Side-chain replacements in a nanobody designed against a DUF1844 protein

The target was a DUF1844 domain-containing protein from Acidobacteriota, possibly a single domain of it.

Target sequence: MNPAVPEASLTALMHLLAEQALMALGVPHPMMKDAPPANPAVARFYVDLLEVLKAKTEGARGAEESRQLEDLLYGLRMRVMDLKPAAGVPVDPKP

Starting nanobody, numbered sequentially rather than by an antibody scheme: EVQLVESGGGLVQAGGSLRLSCVASGISIRNDIMAWYRQPPGNERDWVATIFPEIIFYADSVKGRFTVSRDNAKNTLYLQMNSLEPEDTATYYCWDGRSDIWGQGTLVTVSS

Co-folded model of the target and the binder:
Amino acid sequence: MNPAVPEASLTALMHLLAEQALMALGVPHPMMKDAPPANPAVARFYVDLLEVLKAKTEGARGAEESRQLEDLLYGLRMRVMDLKPAAGVPVDPKP
Amino acid sequence: EVQLVESGGGLVQAGGSLRLSCVASGISIRNDIMAWYRQPPGNERDWVATIFPEIIFYADSVKGRFTVSRDNAKNTLYLQMNSLEPEDTATYYCWDGRSDIWGQGTLVTVSS
Repeated sequence: MNPAVPEASLTALMHLLAEQALMALGVPHPMMKDAPPANPAVARFYVDLLEVLKAKTEGARGAEESRQLEDLLYGLRMRVMDLKPAAGVPVDPKP
Repeated sequence: EVQLVESGGGLVQAGGSLRLSCVASGISIRNDIMAWYRQPPGNERDWVATIFPEIIFYADSVKGRFTVSRDNAKNTLYLQMNSLEPEDTATYYCWDGRSDIWGQGTLVTVSS
């Protein structure tokens, strides 16, 4: 097998978008050895693109493609969430 | 309690192989961003590889020799290290990106 150019597929597209989101979250990557600080807004943009892809391909994905897409979205949503452990202060009740 | 425990380190001759395990407890690692790092003696901690569900990135220095995998049923992350070289000598650490938790590390020594 020649790995120089991967086969074009929905899976390849999903991975490309997920990789962009990961780099925007500051996850180490060979292309970004000295990566800038994480940018959650850019990461959220790529997660939103994956959501659009999910909606626009509804009913047209195979079972494995759907599983892969759901796994990617689950992990990315968890990482992009605004709430952090330090921000887990109890909800401040309004008077 | 959330905990990551690495194992599988040891002394091996150059050209040899080792498989490291990182067993997680207190959390499911199923879809987490996870990584392996290593700290050579007297040096800074270096990134080795990252896995996010099935997407895997490797540092150039280990690409083609190391393979990361995840067994969700055992809640375990693996690092298969082949064609080991003396410069691979380090303490290897597992990291879970969701909880930002590190393991205590496992020492790998590669003799020439």

Every structure and binding effect described here was inferred by computation, not observed in an experiment.

The replacement p.Phe57Tyr, in CDR2, left the nanobody a weaker predicted binder than the starting design. Phe57 had rested against the target's Glu19, Leu22 and His29. Tyrosine adds only a hydroxyl, which may have been hard to accommodate, but the mutant had no reliable modelled pose to confirm this.

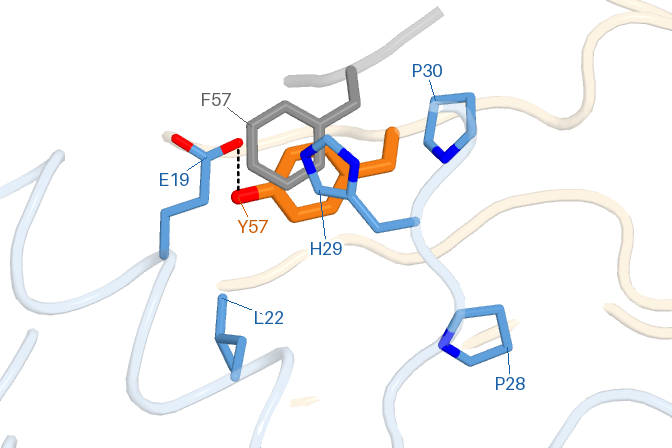
The p.Phe57Tyr site near Glu19, Leu22 and His29, with the old side chain gray, the new one orange and target residues blue. Dashes in these pictures mark polar contacts in a single prediction; the description keeps to bonds found in a majority of the models.

Predicted binding after p.Phe57Arg also deteriorated. A flexible, charged side chain probably covered the target's Leu22 less well than the flat ring, although this mutant's placement was uncertain too.

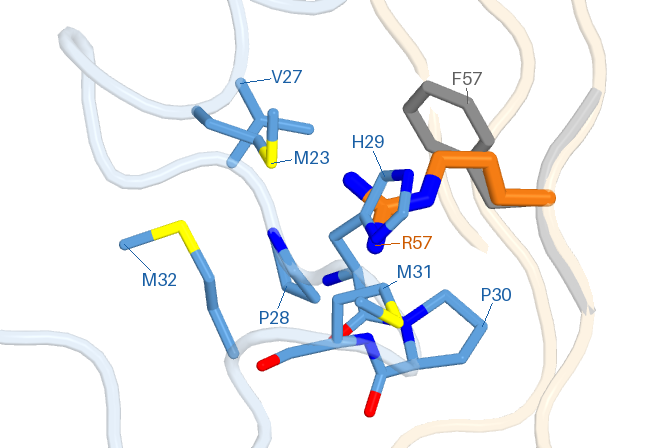
The p.Phe57Arg mutant laid onto the earlier design's pose, near target residues Val27, Pro28, His29 and Pro30.

When introduced into the binder, p.Phe57Lys impaired predicted binding. Lysine could in principle pair with the target's Glu19, but no dependable pose emerged to support that.

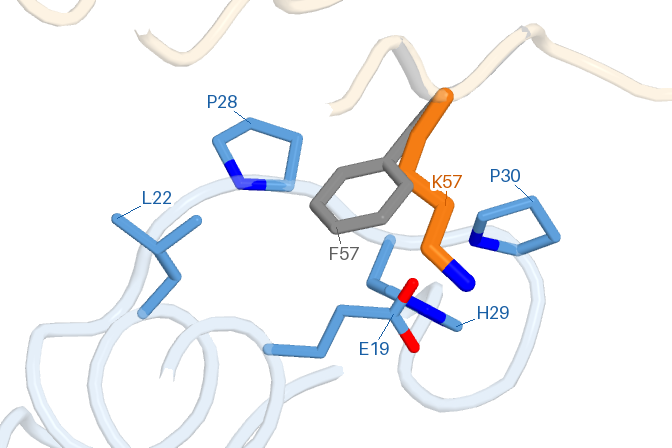
The p.Phe57Lys mutant laid onto the earlier design's pose, near target residues Glu19, Leu22 and His29.

Judged against the incumbent, still the starting design, the p.Gly97Phe mutant had a looser predicted hold. Gly97, in CDR3, had made a backbone hydrogen bond to the target's Arg79. A bulky ring may have crowded that spot, but the complex could not be modelled with confidence.

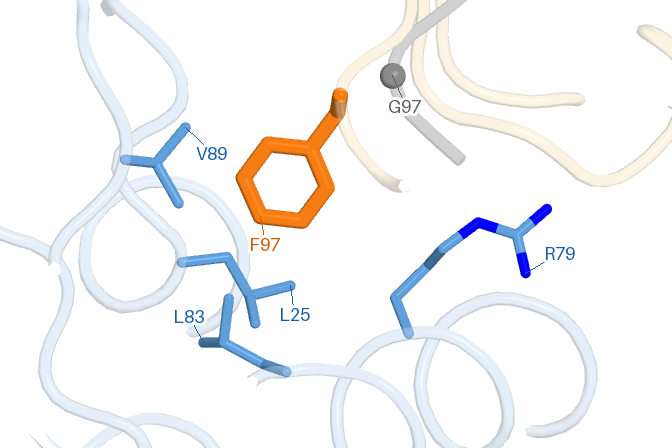
The p.Gly97Phe site with target residues Leu25, Arg79, Leu83 and Val89.

What p.Phe52Trp produced was weaker predicted binding. Phe52, in CDR2, had lain against the target's Leu22, Leu72, Gly75 and Leu76, a nonpolar helical surface where glycine leaves room for a ring. Tryptophan was perhaps too large, though its pose remained unresolved.

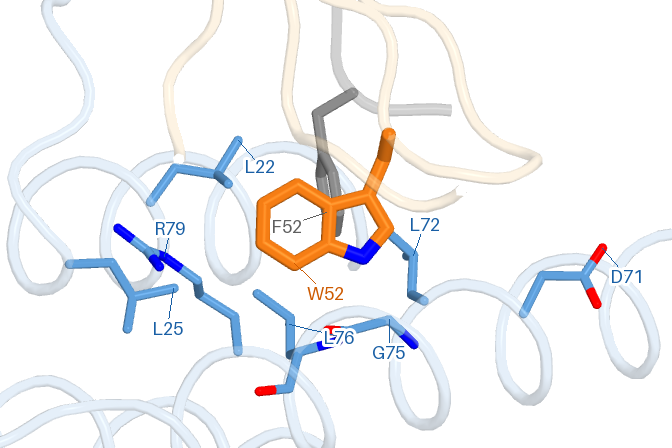
The p.Phe52Trp site with target residues Leu22, Leu72, Gly75 and Leu76.

The replacement p.Gly97Asp made the nanobody a stronger predicted binder. In place of glycine's backbone hydrogen bond, aspartate packed against the target's Arg79 and formed a salt bridge with it, a likely source of the gain. The binder's Thr50 also acquired a hydrogen bond to the backbone of target Pro28. This mutant became the incumbent.

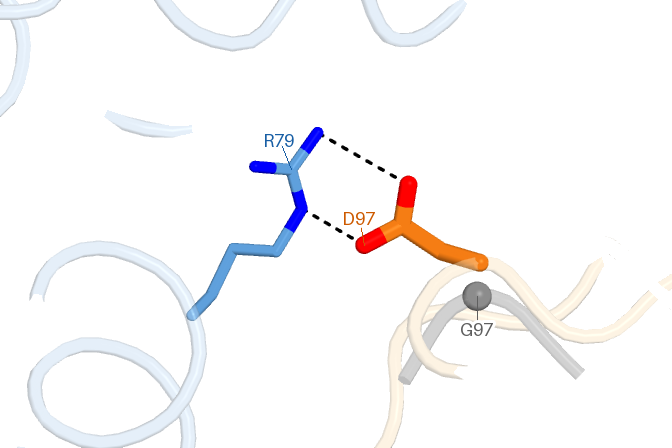
The p.Gly97Asp site with the target's Arg79.

With Asp97 in place, computed binding after p.Phe57Lys deteriorated sharply. The incumbent's Phe57 touched the target's Pro30 as well as Glu19, Leu22 and His29, whereas the lysine mutant again lacked a trustworthy pose. The new salt bridge apparently could not compensate for losing the ring.

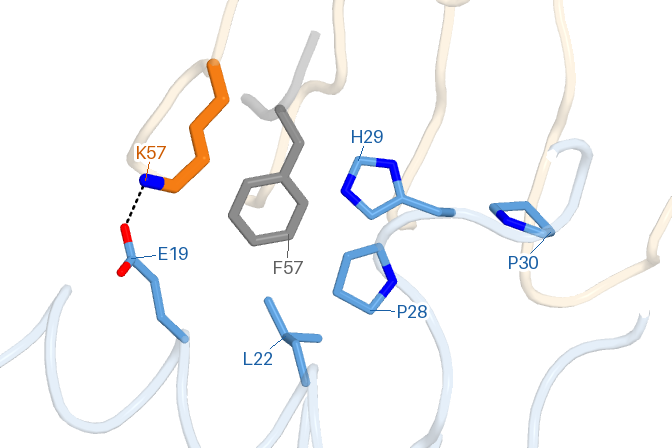
The p.Phe57Lys site with target residues Glu19, Leu22, His29 and Pro30.

Introducing p.Phe52Thr severely impaired predicted binding. No convincing pose was found, but a short, partly polar side chain would plausibly leave the target's Leu22, Leu72 and Leu76 poorly covered.

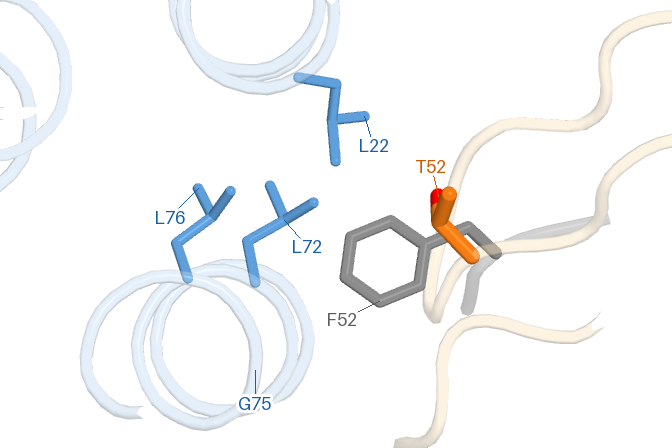
The p.Phe52Thr site with target residues Leu22, Leu72, Gly75 and Leu76.

Against the incumbent, the p.Asn31Asp mutant's modelled hold was looser. Asn31, in CDR1, had hydrogen-bonded to the backbone of target Asp71 and leaned on Tyr74. Aspartate kept the Tyr74 contact but lost the hydrogen bond and brought a negative charge close to Asp71, probably causing repulsion. The bond from the binder's Thr50 to target Pro28 also disappeared.

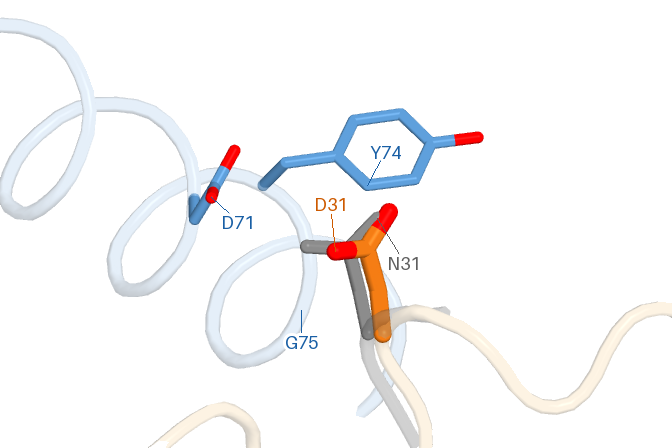
The p.Asn31Asp site with target residues Asp71, Tyr74 and Gly75.

What p.Phe52Asp produced was much weaker predicted binding. The pose was unreliable, but burying a carboxylate among the target's leucines would be costly. Since larger, smaller and charged side chains had all done worse, this patch seemed to need both phenylalanine's size and its nonpolar character.

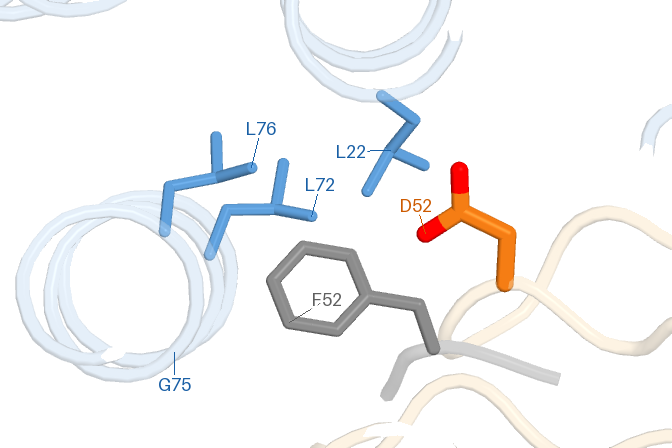
The p.Phe52Asp site with target residues Leu22, Leu72, Gly75 and Leu76.

The replacement p.Asn31His left the nanobody a far stronger predicted binder. Where asparagine had bonded to the backbone of target Asp71, histidine hydrogen-bonded to that residue and packed against both it and Tyr74. A polar ring without a negative charge probably suited this acidic and aromatic pair. Elsewhere, the binder's Trp47 reached target Met32, and its Ile55 reached Ala18. The new incumbent carried His31 and Asp97.

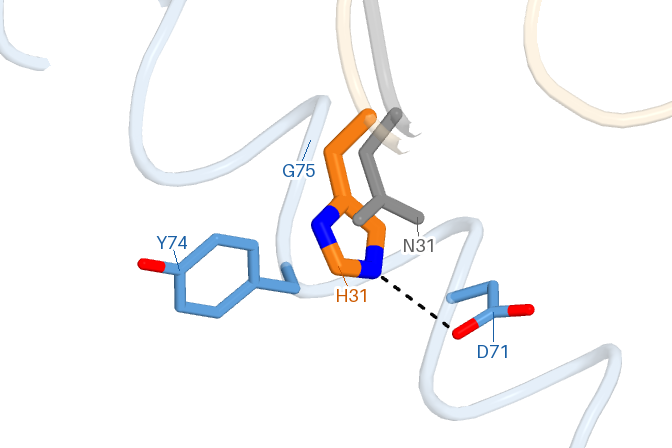
The p.Asn31His site with target residues Asp71, Tyr74 and Gly75.

Predicted binding after p.Ile33Trp deteriorated greatly. Ile33, in CDR1, had fitted against the target's Leu22, Val27 and Arg79. Tryptophan kept Val27 and Arg79 and reached Pro28, but lost Leu22, while the binder's Phe57 exchanged target Pro30 for Val27. The larger ring seemed to disturb a close fit.

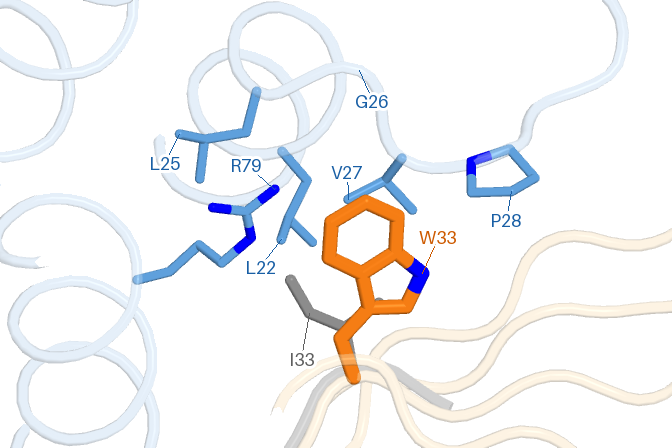
The p.Ile33Trp site with target residues Leu22, Val27, Pro28 and Arg79.

When introduced into the incumbent, p.Ile33Asp badly impaired computed binding. Aspartate still touched the target's Val27 and formed a salt bridge with Arg79, but it gave up Leu22. The binder's Asp97 also stopped packing against Arg79, and its Ile55 left target Leu72. An added charge pair apparently could not repay the lost nonpolar packing.

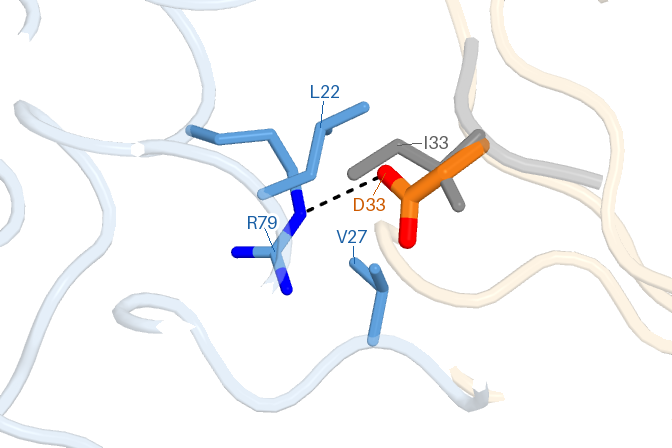
The p.Ile33Asp site with target residues Leu22, Val27 and Arg79.

Compared with the incumbent, now carrying His31, the p.Phe57Arg mutant had a far looser predicted hold. Arginine packed only against the target's Glu19, abandoning Leu22, His29 and Pro30. The binder's Trp47 also lost target Pro28 and His29, and Thr50 lost its bond to Pro28. This suggested that Phe57 helped seat the target's loop against neighbouring binder residues.

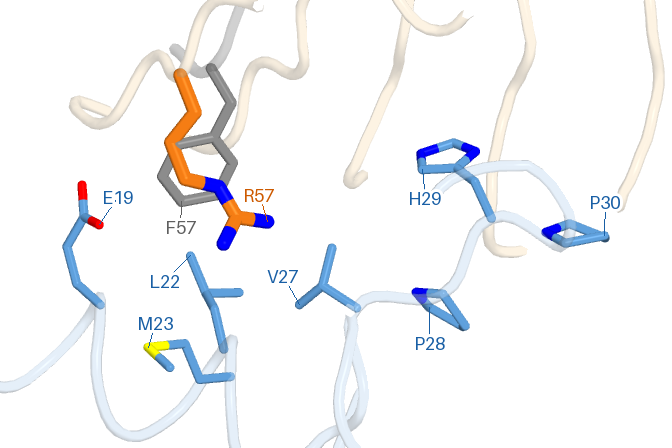
The p.Phe57Arg site with target residues Glu19, Leu22, Pro28, His29 and Pro30.

What p.Ile33Asn produced was far weaker predicted binding. Asparagine retained the target's Val27 but neither Leu22 nor Arg79. Because it is neutral, charge alone was unlikely to explain this position's sensitivity. Every replacement tried here had lost Leu22.

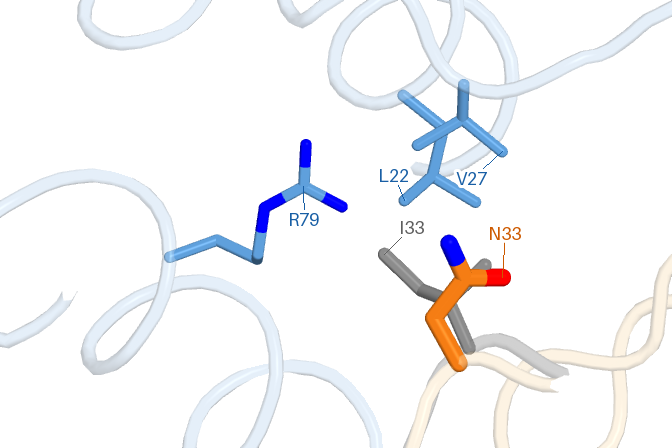
The p.Ile33Asn site with target residues Leu22, Val27 and Arg79.

The replacement p.Phe57Trp left the nanobody about as good a binder in the prediction. Tryptophan kept all of phenylalanine's partners, added the target's Met23, Val27 and Pro28, and hydrogen-bonded to Glu19, while the binder's Ile55 lost target Ala18. The contacts did not explain why broader coverage brought no gain. The incumbent kept Phe57.

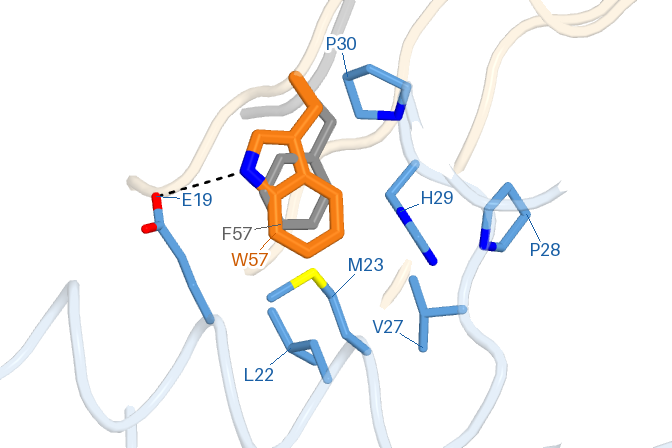
The p.Phe57Trp site with target residues Glu19, Leu22, Met23 and Val27 through Pro30.

Predicted binding after p.Pro53His, in CDR2, improved. Like proline, histidine packed against the target's Asp71 and Leu72, but it also hydrogen-bonded to the Asp71 backbone, which proline has no donor to do. The binder's His31 lost its own bond to Asp71, so the exchange only partly explained the gain. His53 joined His31 and Asp97 in the incumbent.

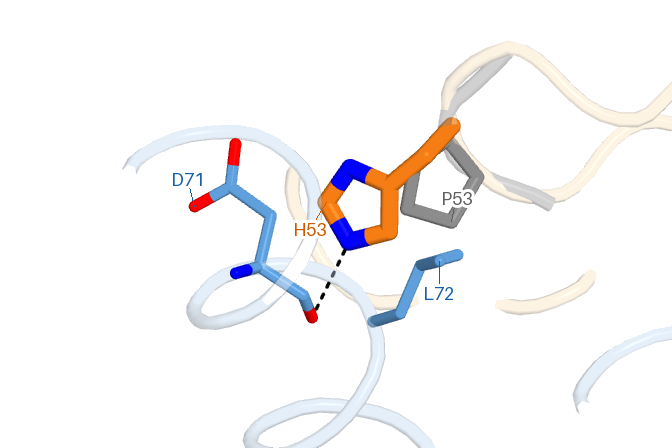
The p.Pro53His site with target residues Asp71 and Leu72.

Introducing p.Ile55Val, also in CDR2, had little effect on predicted binding. The shorter valine kept the target's His15, Glu19 and Leu22 but no longer reached Ala18, and the binder's Arg98 lost target Met78. These contacts were apparently dispensable or offset by new packing between binder Glu54 and target Gln68. Ile55 stayed.

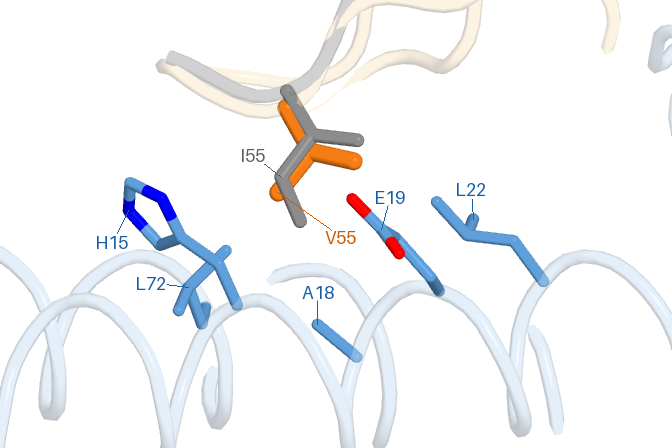
The p.Ile55Val site with target residues His15, Ala18, Glu19 and Leu22.

Judged against the incumbent, the p.Ser28Asn mutant's predicted hold was neither firmer nor looser. Neither side chain at this CDR1 position made lasting contact with the target, which probably explained the indifference. Ser28 was retained.

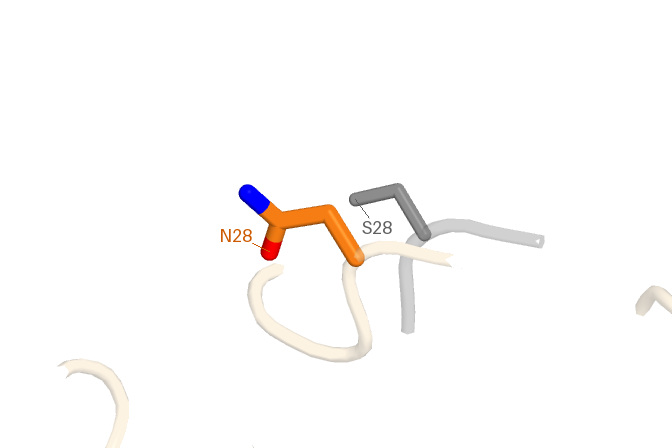
The p.Ser28Asn site, with no target residue close enough to be drawn.

The best design overall combined p.Asn31His, p.Pro53His and p.Gly97Asp. Its interface was modelled with confidence, and it was predicted to bind far better than the starting nanobody.

Final nanobody: EVQLVESGGGLVQAGGSLRLSCVASGISIRHDIMAWYRQPPGNERDWVATIFHEIIFYADSVKGRFTVSRDNAKNTLYLQMNSLEPEDTATYYCWDDRSDIWGQGTLVTVSS

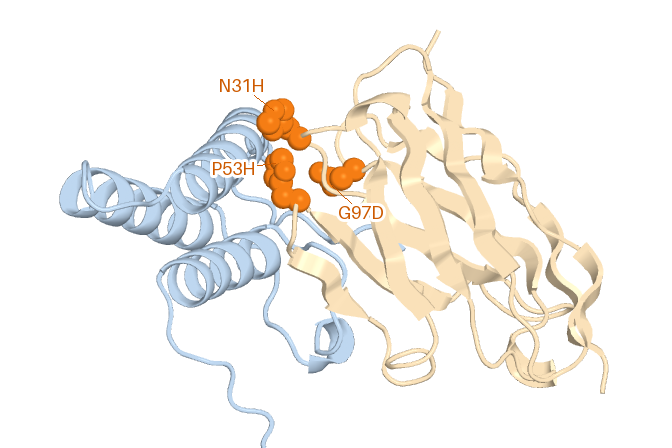
The whole final complex, with the target pale blue, the binder pale orange and the side chains that differ from the start as orange spheres.

For this target, the predictions favored a closely fitted nonpolar core around its Leu22. Binder position 52 did best with phenylalanine, covering target Leu22, Leu72, Gly75 and Leu76, and position 33 with isoleucine, against Leu22, Val27 and Arg79. Position 57 accepted phenylalanine or tryptophan beside the target's His29 and Pro30, and position 55 accepted isoleucine or valine. The binder's Trp47 and Thr50 also held the target's loop, while its Arg30 and Glu54 paired with target Asp71 and Arg67, but none of them was varied.

The predicted gains came from polar side chains around that core: histidine at binder position 31 against target Asp71 and Tyr74, histidine at 53 bonding to the Asp71 backbone, and aspartate at 97 pairing with Arg79. The predictions argued against tryptophan or small polar residues at binder positions 33 and 52, tyrosine or a positive charge at 57, aspartate at 31 and phenylalanine at 97.